The binder covers a mixed surface on its target: a greasy sheet of strands, bordered by a short helical stretch and by loops that carry charged and polar groups. The target is a DUF1805 domain-containing protein from an unclassified member of Candidatus Altiarchaeales, and the binder is a minibinder of 85 residues. All structures and binding effects here are computed estimates, still to be confirmed by experiment.

Target sequence: MFEVKMIGEATGFRIGLEHAGLFLIKADKGLIACSYLSIETAERLGDALCLVSGVSSFEEVLEVEIREVSSKARKYGVREGMLGREALKLLS

Starting binder sequence: SPAMEKMRKTNLEVIEILSGYLRDIEKKYGQPEEVAKILAVADKYAGKIRQAKSMAEIYEEMKKFGDEFAPLMNALLRAIAAVNQ

Modelled complex:
């Protein structure tokens, strides 16, 4: 299953996998994604990535706390413990 | 149109992001044949999205990308789990 949804000026992408959904919200400066993506890789690729876990909807991505933040996302002000919606503002 | 070009750029960026993470998965866990299948799907649909002439076409090609990506990603994850049990 695949879903694309506008979330403000950002775009949400969902790919249904066997055990969970792969969720990714792409904004102009970076992205919020689930833990299928890794911060270690984001550091090597230069991505402004922040991670959430345990989500099953775009709404949950926006309402849970960011667990991990890449260096580039941190430069935009994103911090662990922020709600996803707060991180999204900073990355927009 | 500006809206169409932003949509094209965003969708291409997502495909490239996923491709980069897949290459890192291959470095860490192997499975070159399974990763190659997914990267080929990514290349195919990135090409179609670059040539798309409407927002509807970008959406449809990205949907096809997701539909082909999911079963291949599931197969990759299963292959990684089988080796690392």
């Amino acid at each position: 299953m695949f879903e694309v949804k506008m979330i403000g000026e950002a775009t949400g992408f969902r790919i249904g996998l066997e055990h969970a959904g792969l969720f990714l919200i792409k904004a102009d400066k970076g992205l919020i994604a689930c833990s299928y993506l890794s911060i270690e890789t984001a550091e090597r690729l230069g991505d402004a990535l922040c991670l959430v876990s345990g989500v099953s909807s775009f709404e949950e991505v926006l309402e849970v706390e960011i667990r991990e933040v890449s260096s580039k996302a941190r430069k935009y002000g994103v911090r662990e413990g922020m709600l996803g919606r707060e991180a999204l503002k900073l990355l927009s | 149109s500006p809206a169409m070009e932003k949509m094209r750029k965003t969708n291409l960026e997502v495909i490239e992001i996923l491709s980069g993470y897949l290459r890192d998965i291959e470095k860490k866990y192997g499975q070159p044949e399974e990763v190659a299948k997914i990267l080929a799907v990514a290349d195919k649909y990135a090409g179609k999205i670059r040539q798309a002439k409407s927002m509807a076409e970008i959406y449809e090609e990205m949907k096809k990308f997701g539909d082909e990506f999911a079963p291949l990603m599931n197969a990759l994850l299963r292959a990684i789990a089988a080796v690392n049990q």

Two binder helices made the contacts. On helix 1, Val14 packed on target Phe13, Leu24 and Lys26, and Ile17 lay against target Lys26 and Leu31. Tyr21 reached the helical stretch around target Thr41, while Asp24 formed a salt bridge with target Arg44. On helix 3, Met62 and Lys63 covered target Phe2, Phe69 sat on target Ile15 and Leu22, and Asn74 met the loop at target Leu17 and Glu18. Each mutant was built on the current lead and replaced it only if predicted to bind better.

## Mutant 1: p.Asn74Phe

Due to p.Asn74Phe, the interaction was predicted to be severely undermined, and the starting design stayed as the current lead. Asn74, on helix 3, had packed on target Leu17 and Glu18 and hydrogen-bonded to the backbone of Glu18. Phe74 kept only the packing on Glu18. A likely reason is that an aromatic hydrocarbon cannot replace the amide's hydrogen bond.

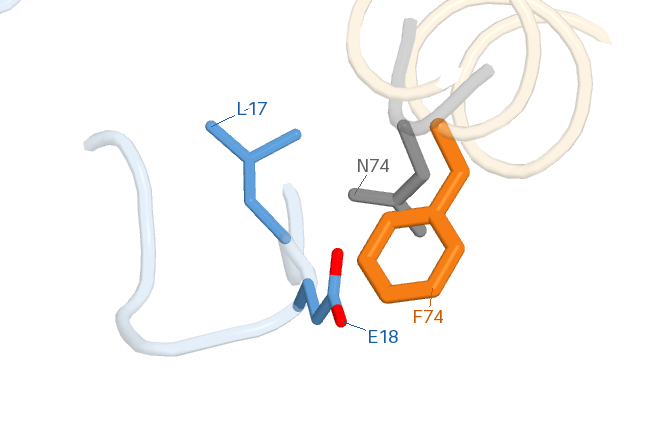
Close-up of p.Asn74Phe with target Leu17 and Glu18; the old side chain is gray, the new one orange and the target's residues blue. Only one of the repeated predictions is pictured each time, with dashes for its possible hydrogen bonds; the text goes by what most predictions agree on, which may be fewer bonds.

## Mutant 2: p.Tyr21Phe

Given p.Tyr21Phe, the variant was expected to fall far short of the current lead in binding the target; the lead was kept. Tyr21, on helix 1, had packed on target Leu37, Ser38, Thr41, Ala42, Leu45 and Leu49, with hydrogen bonds to Asp47 and to the backbone of Ala42. Phe21 still touched Leu37, Thr41, Ala42 and Leu49, but both hydrogen bonds were gone. Losing the hydroxyl, the only difference between the two side chains, probably accounts for much of the drop.

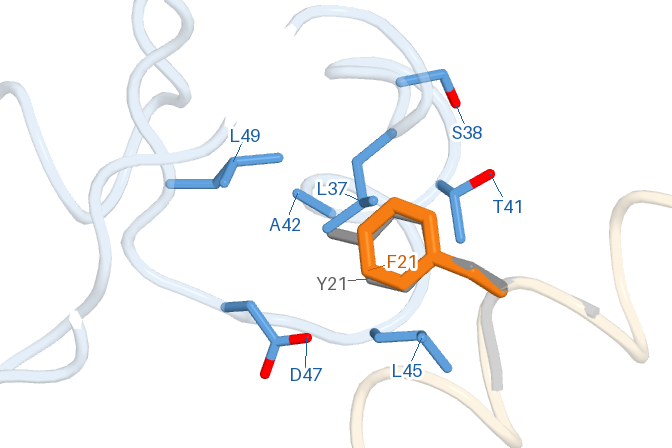
Close-up of p.Tyr21Phe with target Leu37, Ser38, Thr41, Ala42, Leu45, Asp47 and Leu49.

## Mutant 3: p.Val14Thr and p.Asn74His

Our model estimated that p.Val14Thr with p.Asn74His greatly diminished binding, so neither was carried forward. Thr14 kept target Phe13 but lost Leu24 and Lys26. His74 held on to everything Asn74 had: Leu17, Glu18 and the hydrogen bond to the Glu18 backbone. Elsewhere, Tyr21 lost its hydrogen bond to target Asp47. The contacts point towards position 14, where a polar hydroxyl may suit the greasy surroundings poorly, but the pair was not separated.

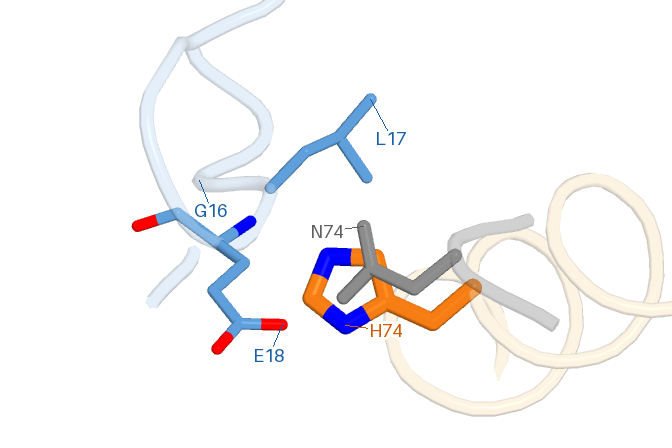
Close-up of p.Asn74His with target Gly16, Leu17 and Glu18.

## Mutant 4: p.Ile17Met

Judged against the current lead, the p.Ile17Met variant's predicted hold on the target was looser, and Ile17 was retained. This helix 1 residue had packed on target Lys26 and Leu31. Met17 kept both and added Asp47, while the neighbouring Val14 lost target Leu24. The direct contacts do not explain the result, since the new side chain touched more of the target than the old one.

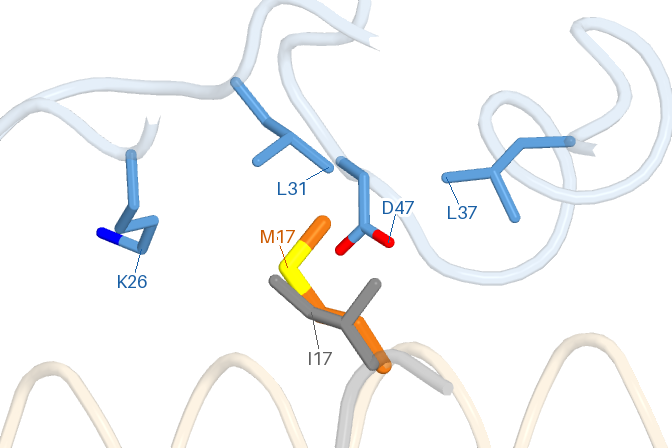
Close-up of p.Ile17Met with target Lys26, Leu31, Leu37 and Asp47.

## Mutant 5: p.Asn11Asp and p.Leu18Met

Entry — p.Asn11Asp with p.Leu18Met, binder against the target: a predicted regression from the current lead, which stood. Both positions are on helix 1. Asp11 packed on target Phe13 just as Asn11 had. Leu18 had only grazed target Leu22, Leu24 and Leu37, whereas Met18 settled on Ile15. Phe69 also lost its packing on target Leu22. A negative charge against an aromatic ring may have been unhelpful, though either mutation could be responsible.

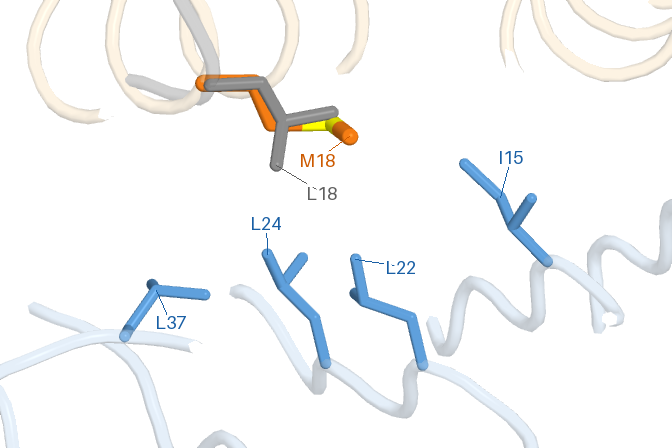
Close-up of p.Leu18Met with target Ile15, Leu22, Leu24 and Leu37.

## Mutant 6: p.Tyr21Phe and p.Ala70Phe

Due to p.Tyr21Phe and p.Ala70Phe together, the interaction was predicted to be severely undermined; the lead did not change. Neither new side chain could be placed reliably, so their contacts cannot be compared with the old ones. Before the change, Tyr21 had its broad contact with the helical stretch, and Ala70, on helix 3, lay lightly by target Ile15, Gly16 and Leu17. Phenylalanine at 21 had already been costly alone; a bulky ring at 70 may have added to the harm, but this pair cannot show it.

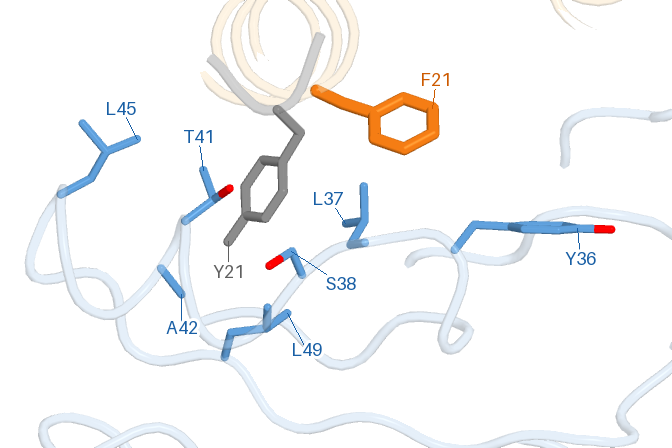
Close-up of p.Tyr21Phe, from the double mutant, with target Tyr36, Leu37, Ser38, Thr41, Ala42, Leu45 and Leu49.

## Mutant 7: p.Asp24Ser and p.Asp67Asn

Given p.Asp24Ser and p.Asp67Asn, the variant was expected to roughly equal the current lead in binding the target, and the lead was left as it was. Asp24, on helix 1, had packed on and hydrogen-bonded to target Thr41 and formed a salt bridge with Arg44. Ser24 kept the packing on Thr41 and hydrogen-bonded to Arg44. On helix 3, residue 67 only skimmed target Phe2 in either form. A neutral polar group at 24 may be able to stand in for the charge.

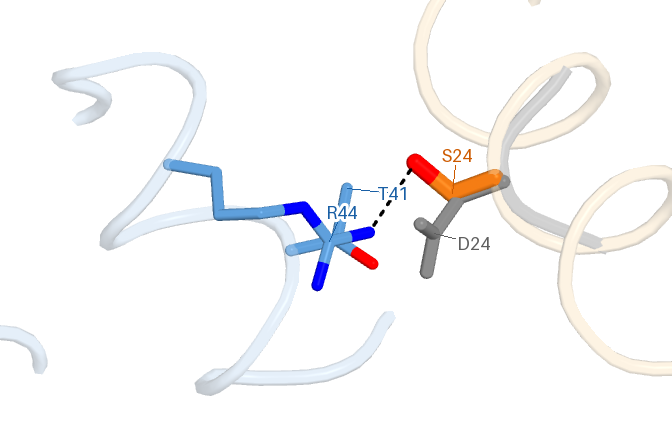
Close-up of p.Asp24Ser with target Thr41 and Arg44.

## Mutant 8: p.Tyr21Trp

Our model estimated that p.Tyr21Trp greatly diminished binding, and Tyr21 remained in the lead. Trp21 packed on target Leu22, Tyr36 and Leu37, so of Tyr21's old partners only Leu37 was left, and both hydrogen bonds disappeared. Val14 and Phe69 also lost their packing on target Leu24 and Leu22, respectively. The larger ring system was probably too big to sit where tyrosine had been.

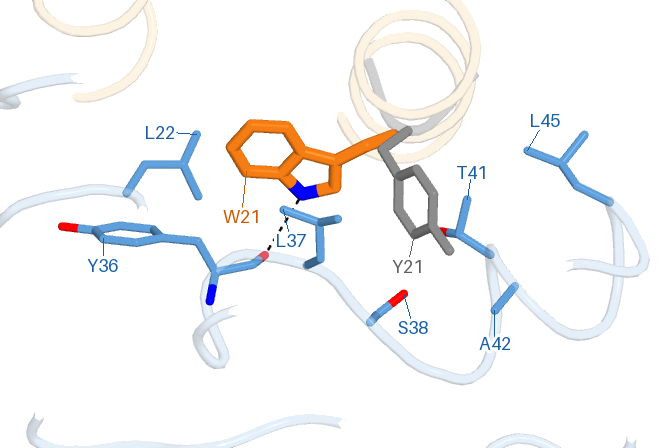
Close-up of p.Tyr21Trp with target Leu22, Tyr36, Leu37, Ser38, Thr41, Ala42 and Leu45.

## Mutant 9: p.Lys28Asn and p.Asn74Met

Judged against the current lead, the p.Lys28Asn and p.Asn74Met variant's predicted hold on the target was much looser, and neither mutation was kept. Lys28, on helix 1, had a salt bridge with target Glu40, although it also sat near the like-charged Arg44. Asn28 merely brushed Arg44. Met74 still packed on target Leu17 and Glu18 but lost the hydrogen bond to the Glu18 backbone. Methionine cannot replace the amide's polar contact, a plausible part of the loss, but the two effects remain entangled.

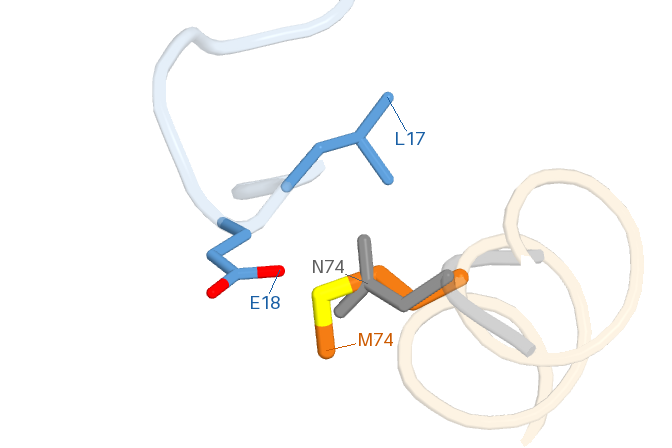
Close-up of p.Asn74Met with target Leu17 and Glu18.

## Mutant 10: p.Ala70Lys

Entry — p.Ala70Lys, binder against the target: a predicted regression from the current lead, so Ala70 stayed. Alanine had made only slight contact with target Ile15, Gly16 and Leu17. Lys70 packed on Ile15 and Gly16 and hydrogen-bonded to the Gly16 backbone. These added contacts do not explain a weaker prediction; one possibility is that a long, charged side chain is poorly accommodated where a small one had been.

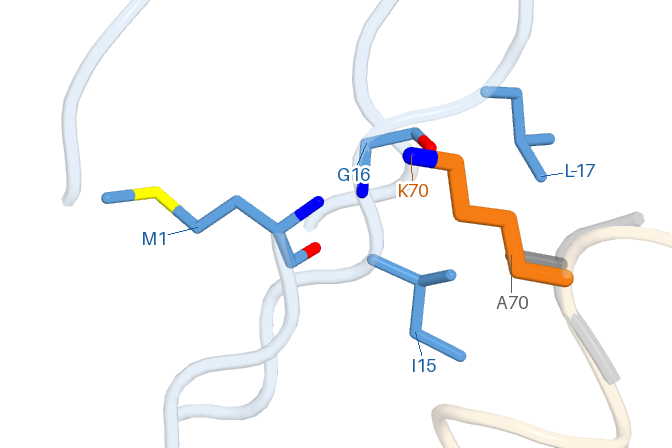
Close-up of p.Ala70Lys with target Met1, Ile15, Gly16 and Leu17.

## Mutant 11: p.Val14Asn

Due to p.Val14Asn, the interaction was predicted to be severely undermined, and Val14 was retained. Asn14 still packed on target Phe13 and Leu24 but lost Lys26. Nearby, Thr10 gained a hydrogen bond to target Thr11, yet both Thr10 and Asn11 came away from Phe13. The likely problem is a polar amide placed against a largely apolar patch.

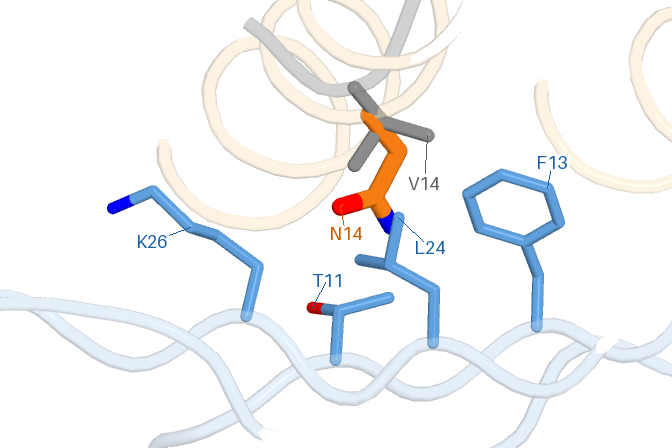
Close-up of p.Val14Asn with target Thr11, Phe13, Leu24 and Lys26.

## Mutant 12: p.Asp24Leu and p.Tyr59Leu

Given p.Asp24Leu and p.Tyr59Leu, the variant was expected to fall short of the current lead in binding the target, which was kept. Leu24 packed on target Thr41, Arg44 and Leu45 but gave up the hydrogen bond to Thr41 and the salt bridge with Arg44. On helix 3, Leu59 packed on target Val4 as Tyr59 had. An apolar side chain cannot answer the arginine's charge, which may explain part of the result, though the mutations came together.

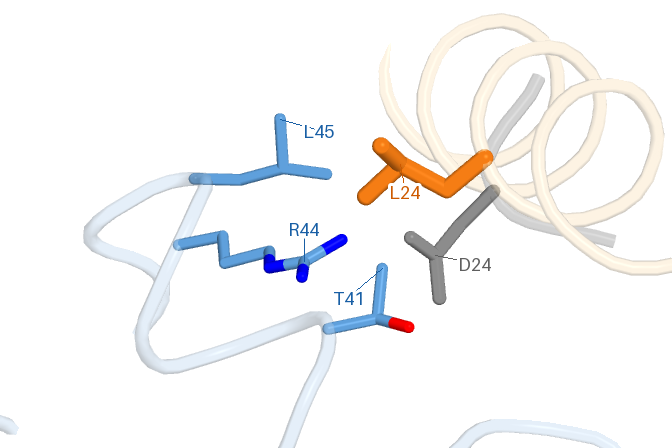
Close-up of p.Asp24Leu with target Thr41, Arg44 and Leu45.

## Mutant 13: p.Lys63Val

Our model estimated that p.Lys63Val diminished binding, and Lys63 was kept. Lysine and valine both packed on target Phe2 from helix 3; the one recorded loss was Phe69's packing on target Leu22. The contacts explain little here, although the shorter valine may cover less of the phenylalanine.

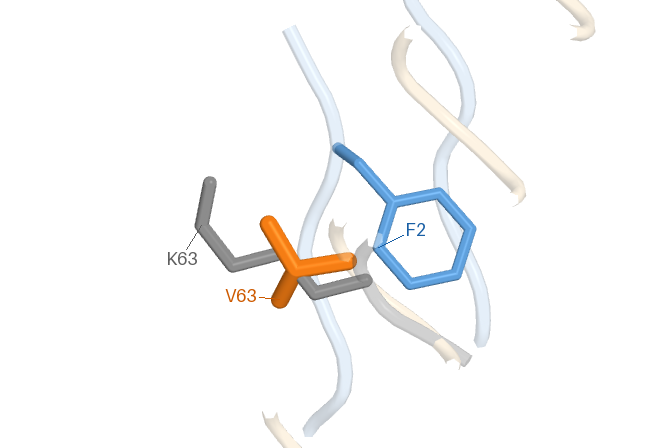
Close-up of p.Lys63Val with target Phe2.

## Mutant 14: p.Lys28Glu and p.Tyr59Leu

Judged against the current lead, the p.Lys28Glu and p.Tyr59Leu variant's predicted hold on the target was looser, and the lead stood. Glu28 had no steady contact, whereas Lys28 had paired with target Glu40. Leu59 again packed on target Val4. Reversing the charge would set like against like near Glu40, a reasonable suspicion, but the share owed to position 59 is unknown.

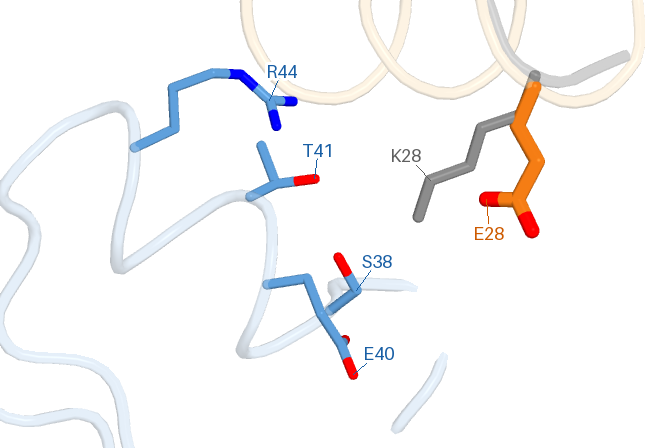
Close-up of p.Lys28Glu with target Ser38, Glu40, Thr41 and Arg44.

## Mutant 15: p.Tyr21His

Entry — p.Tyr21His, binder against the target: a predicted improvement on the current lead, so His21 was carried forward. His21 packed on target Leu37, Ser38 and Thr41 and hydrogen-bonded to the Ser38 backbone. It gave up Tyr21's packing on Ala42, Leu45 and Leu49 and its hydrogen bonds to Asp47 and the Ala42 backbone. Fewer contacts alone would not suggest a gain; perhaps a smaller polar ring suits this spot better.

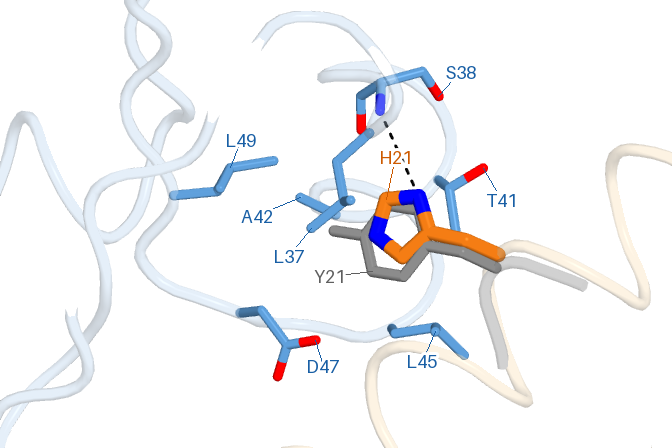
Close-up of p.Tyr21His with target Leu37, Ser38, Thr41, Ala42, Leu45, Asp47 and Leu49.

## Mutant 16: p.Asn11Phe and p.His21Gln

Due to p.Asn11Phe and p.His21Gln, the interaction was predicted to be essentially undisturbed, and the lead kept Asn11 and His21. Phe11 packed on target Phe13, as Asn11 had, and added Val4. Gln21 reproduced all of His21's contacts, including the hydrogen bond to the Ser38 backbone. That shared polar contact may explain why glutamine was tolerated, unless the two mutations offset each other.

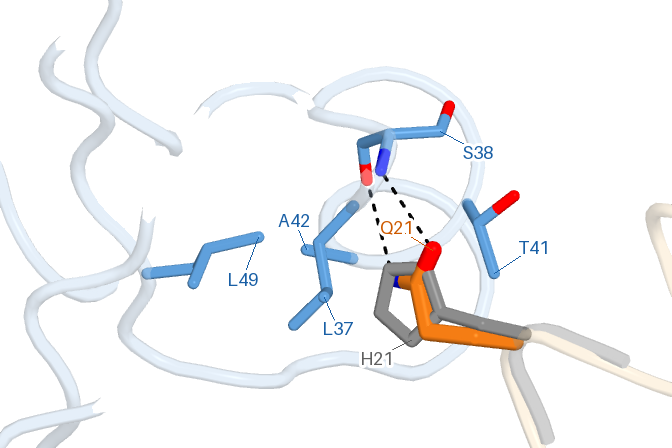
Close-up of p.His21Gln with target Leu37, Ser38, Thr41, Ala42 and Leu49.

## Mutant 17: p.Asn11Phe and p.Asp67Lys

Given p.Asn11Phe and p.Asp67Lys, the variant was expected to roughly equal the current lead in binding the target, so neither was adopted. Phe11 again packed on target Val4 and Phe13. Lys67 had no steady contact, and Asp67 had barely met target Phe2 before. The extra aromatic packing brought no visible benefit in this pairing, and the contacts do not say why.

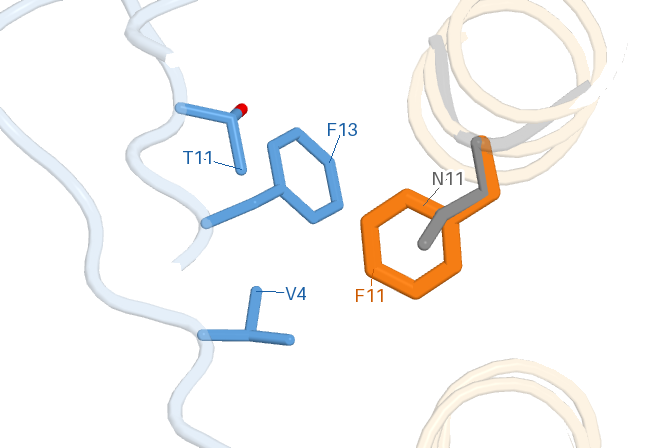
Close-up of p.Asn11Phe with target Val4, Thr11 and Phe13.

## Mutant 18: p.Arg23Ile and p.Gly66Ala

Our model estimated that p.Arg23Ile with p.Gly66Ala boosted binding, and both joined His21 in the lead. Ile23, on helix 1, only grazed target Arg44, where Arg23 had no steady contact. Ala66, on helix 3, packed on target Phe2 and Ile15, which Gly66 had hardly met. The backbone of Gly20 also gained a hydrogen bond to target Arg44, and Tyr59 gained packing on Phe2. The added methyl group at 66 is a plausible contributor, but the pair was never split.

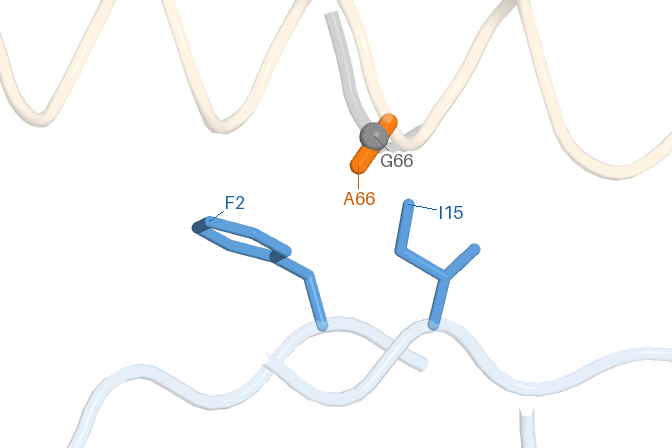
Close-up of p.Gly66Ala with target Phe2 and Ile15.

## Mutant 19: p.Leu18Asp and p.Phe65Tyr

Judged against the current lead, the p.Leu18Asp and p.Phe65Tyr variant's predicted hold on the target was much looser, and neither was kept. Leu18 had packed on target Leu22; Asp18 instead hydrogen-bonded to Tyr36. Residue 65, on helix 3, touched target Ile15 only lightly in both forms. Gly20's backbone lost its hydrogen bond to target Arg44. A charged group replacing a greasy one beside Leu22 is the likelier cause, though not an isolated one.

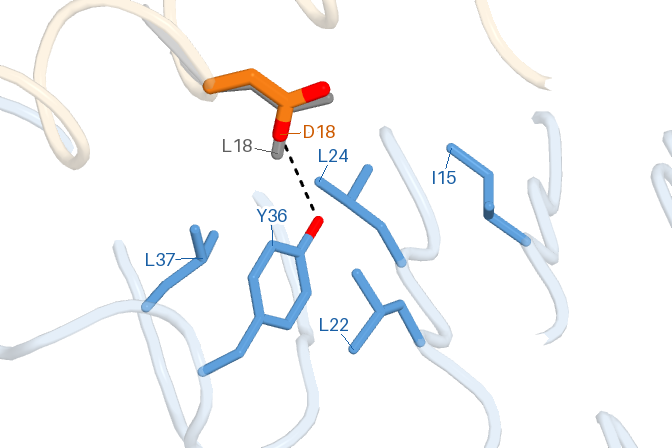
Close-up of p.Leu18Asp with target Ile15, Leu22, Leu24, Tyr36 and Leu37.

## The final lead

The best design overall carried p.Tyr21His, p.Arg23Ile and p.Gly66Ala, and was predicted to bind far better than the start.

Final binder sequence: SPAMEKMRKTNLEVIEILSGHLIDIEKKYGQPEEVAKILAVADKYAGKIRQAKSMAEIYEEMKKFADEFAPLMNALLRAIAAVNQ

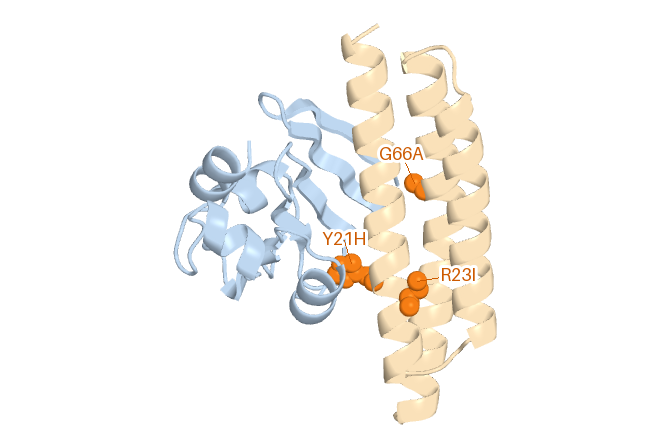
The whole final complex, with the target pale blue, the binder pale orange and the side chains that differ from the start as orange spheres.

## What this target wants from a binder

The predictions favor an apolar core on helix 1. Position 14 wants valine against target Phe13, Leu24 and Lys26: asparagine was costly alone, and threonine was in a losing pair. Isoleucine at 17 was preferred to methionine. Leucine at 18 looks worth keeping, though its replacements were tested only in pairs.

Position 21 wants a compact polar side chain that can hydrogen-bond to the Ser38 backbone. Histidine was favored over tyrosine, and glutamine matched it in a pair, while phenylalanine and tryptophan are best avoided. At 24, a side chain able to bond with target Arg44 seems wise: serine held level in a pair, and leucine sat in a weaker one.

On helix 3, position 74 favors asparagine, whose amide bonds to the Glu18 backbone at the loop; phenylalanine was clearly disfavored, and methionine fared badly in a pair. Position 70 should avoid lysine, and probably other bulk. Lysine at 63 was favored over valine, and alanine at 66 may help cover target Phe2 and Ile15, with the credit still shared with isoleucine at 23. Extra contact alone is a poor guide: lysine at 70 and methionine at 17 both gained contacts and were still predicted to bind less well.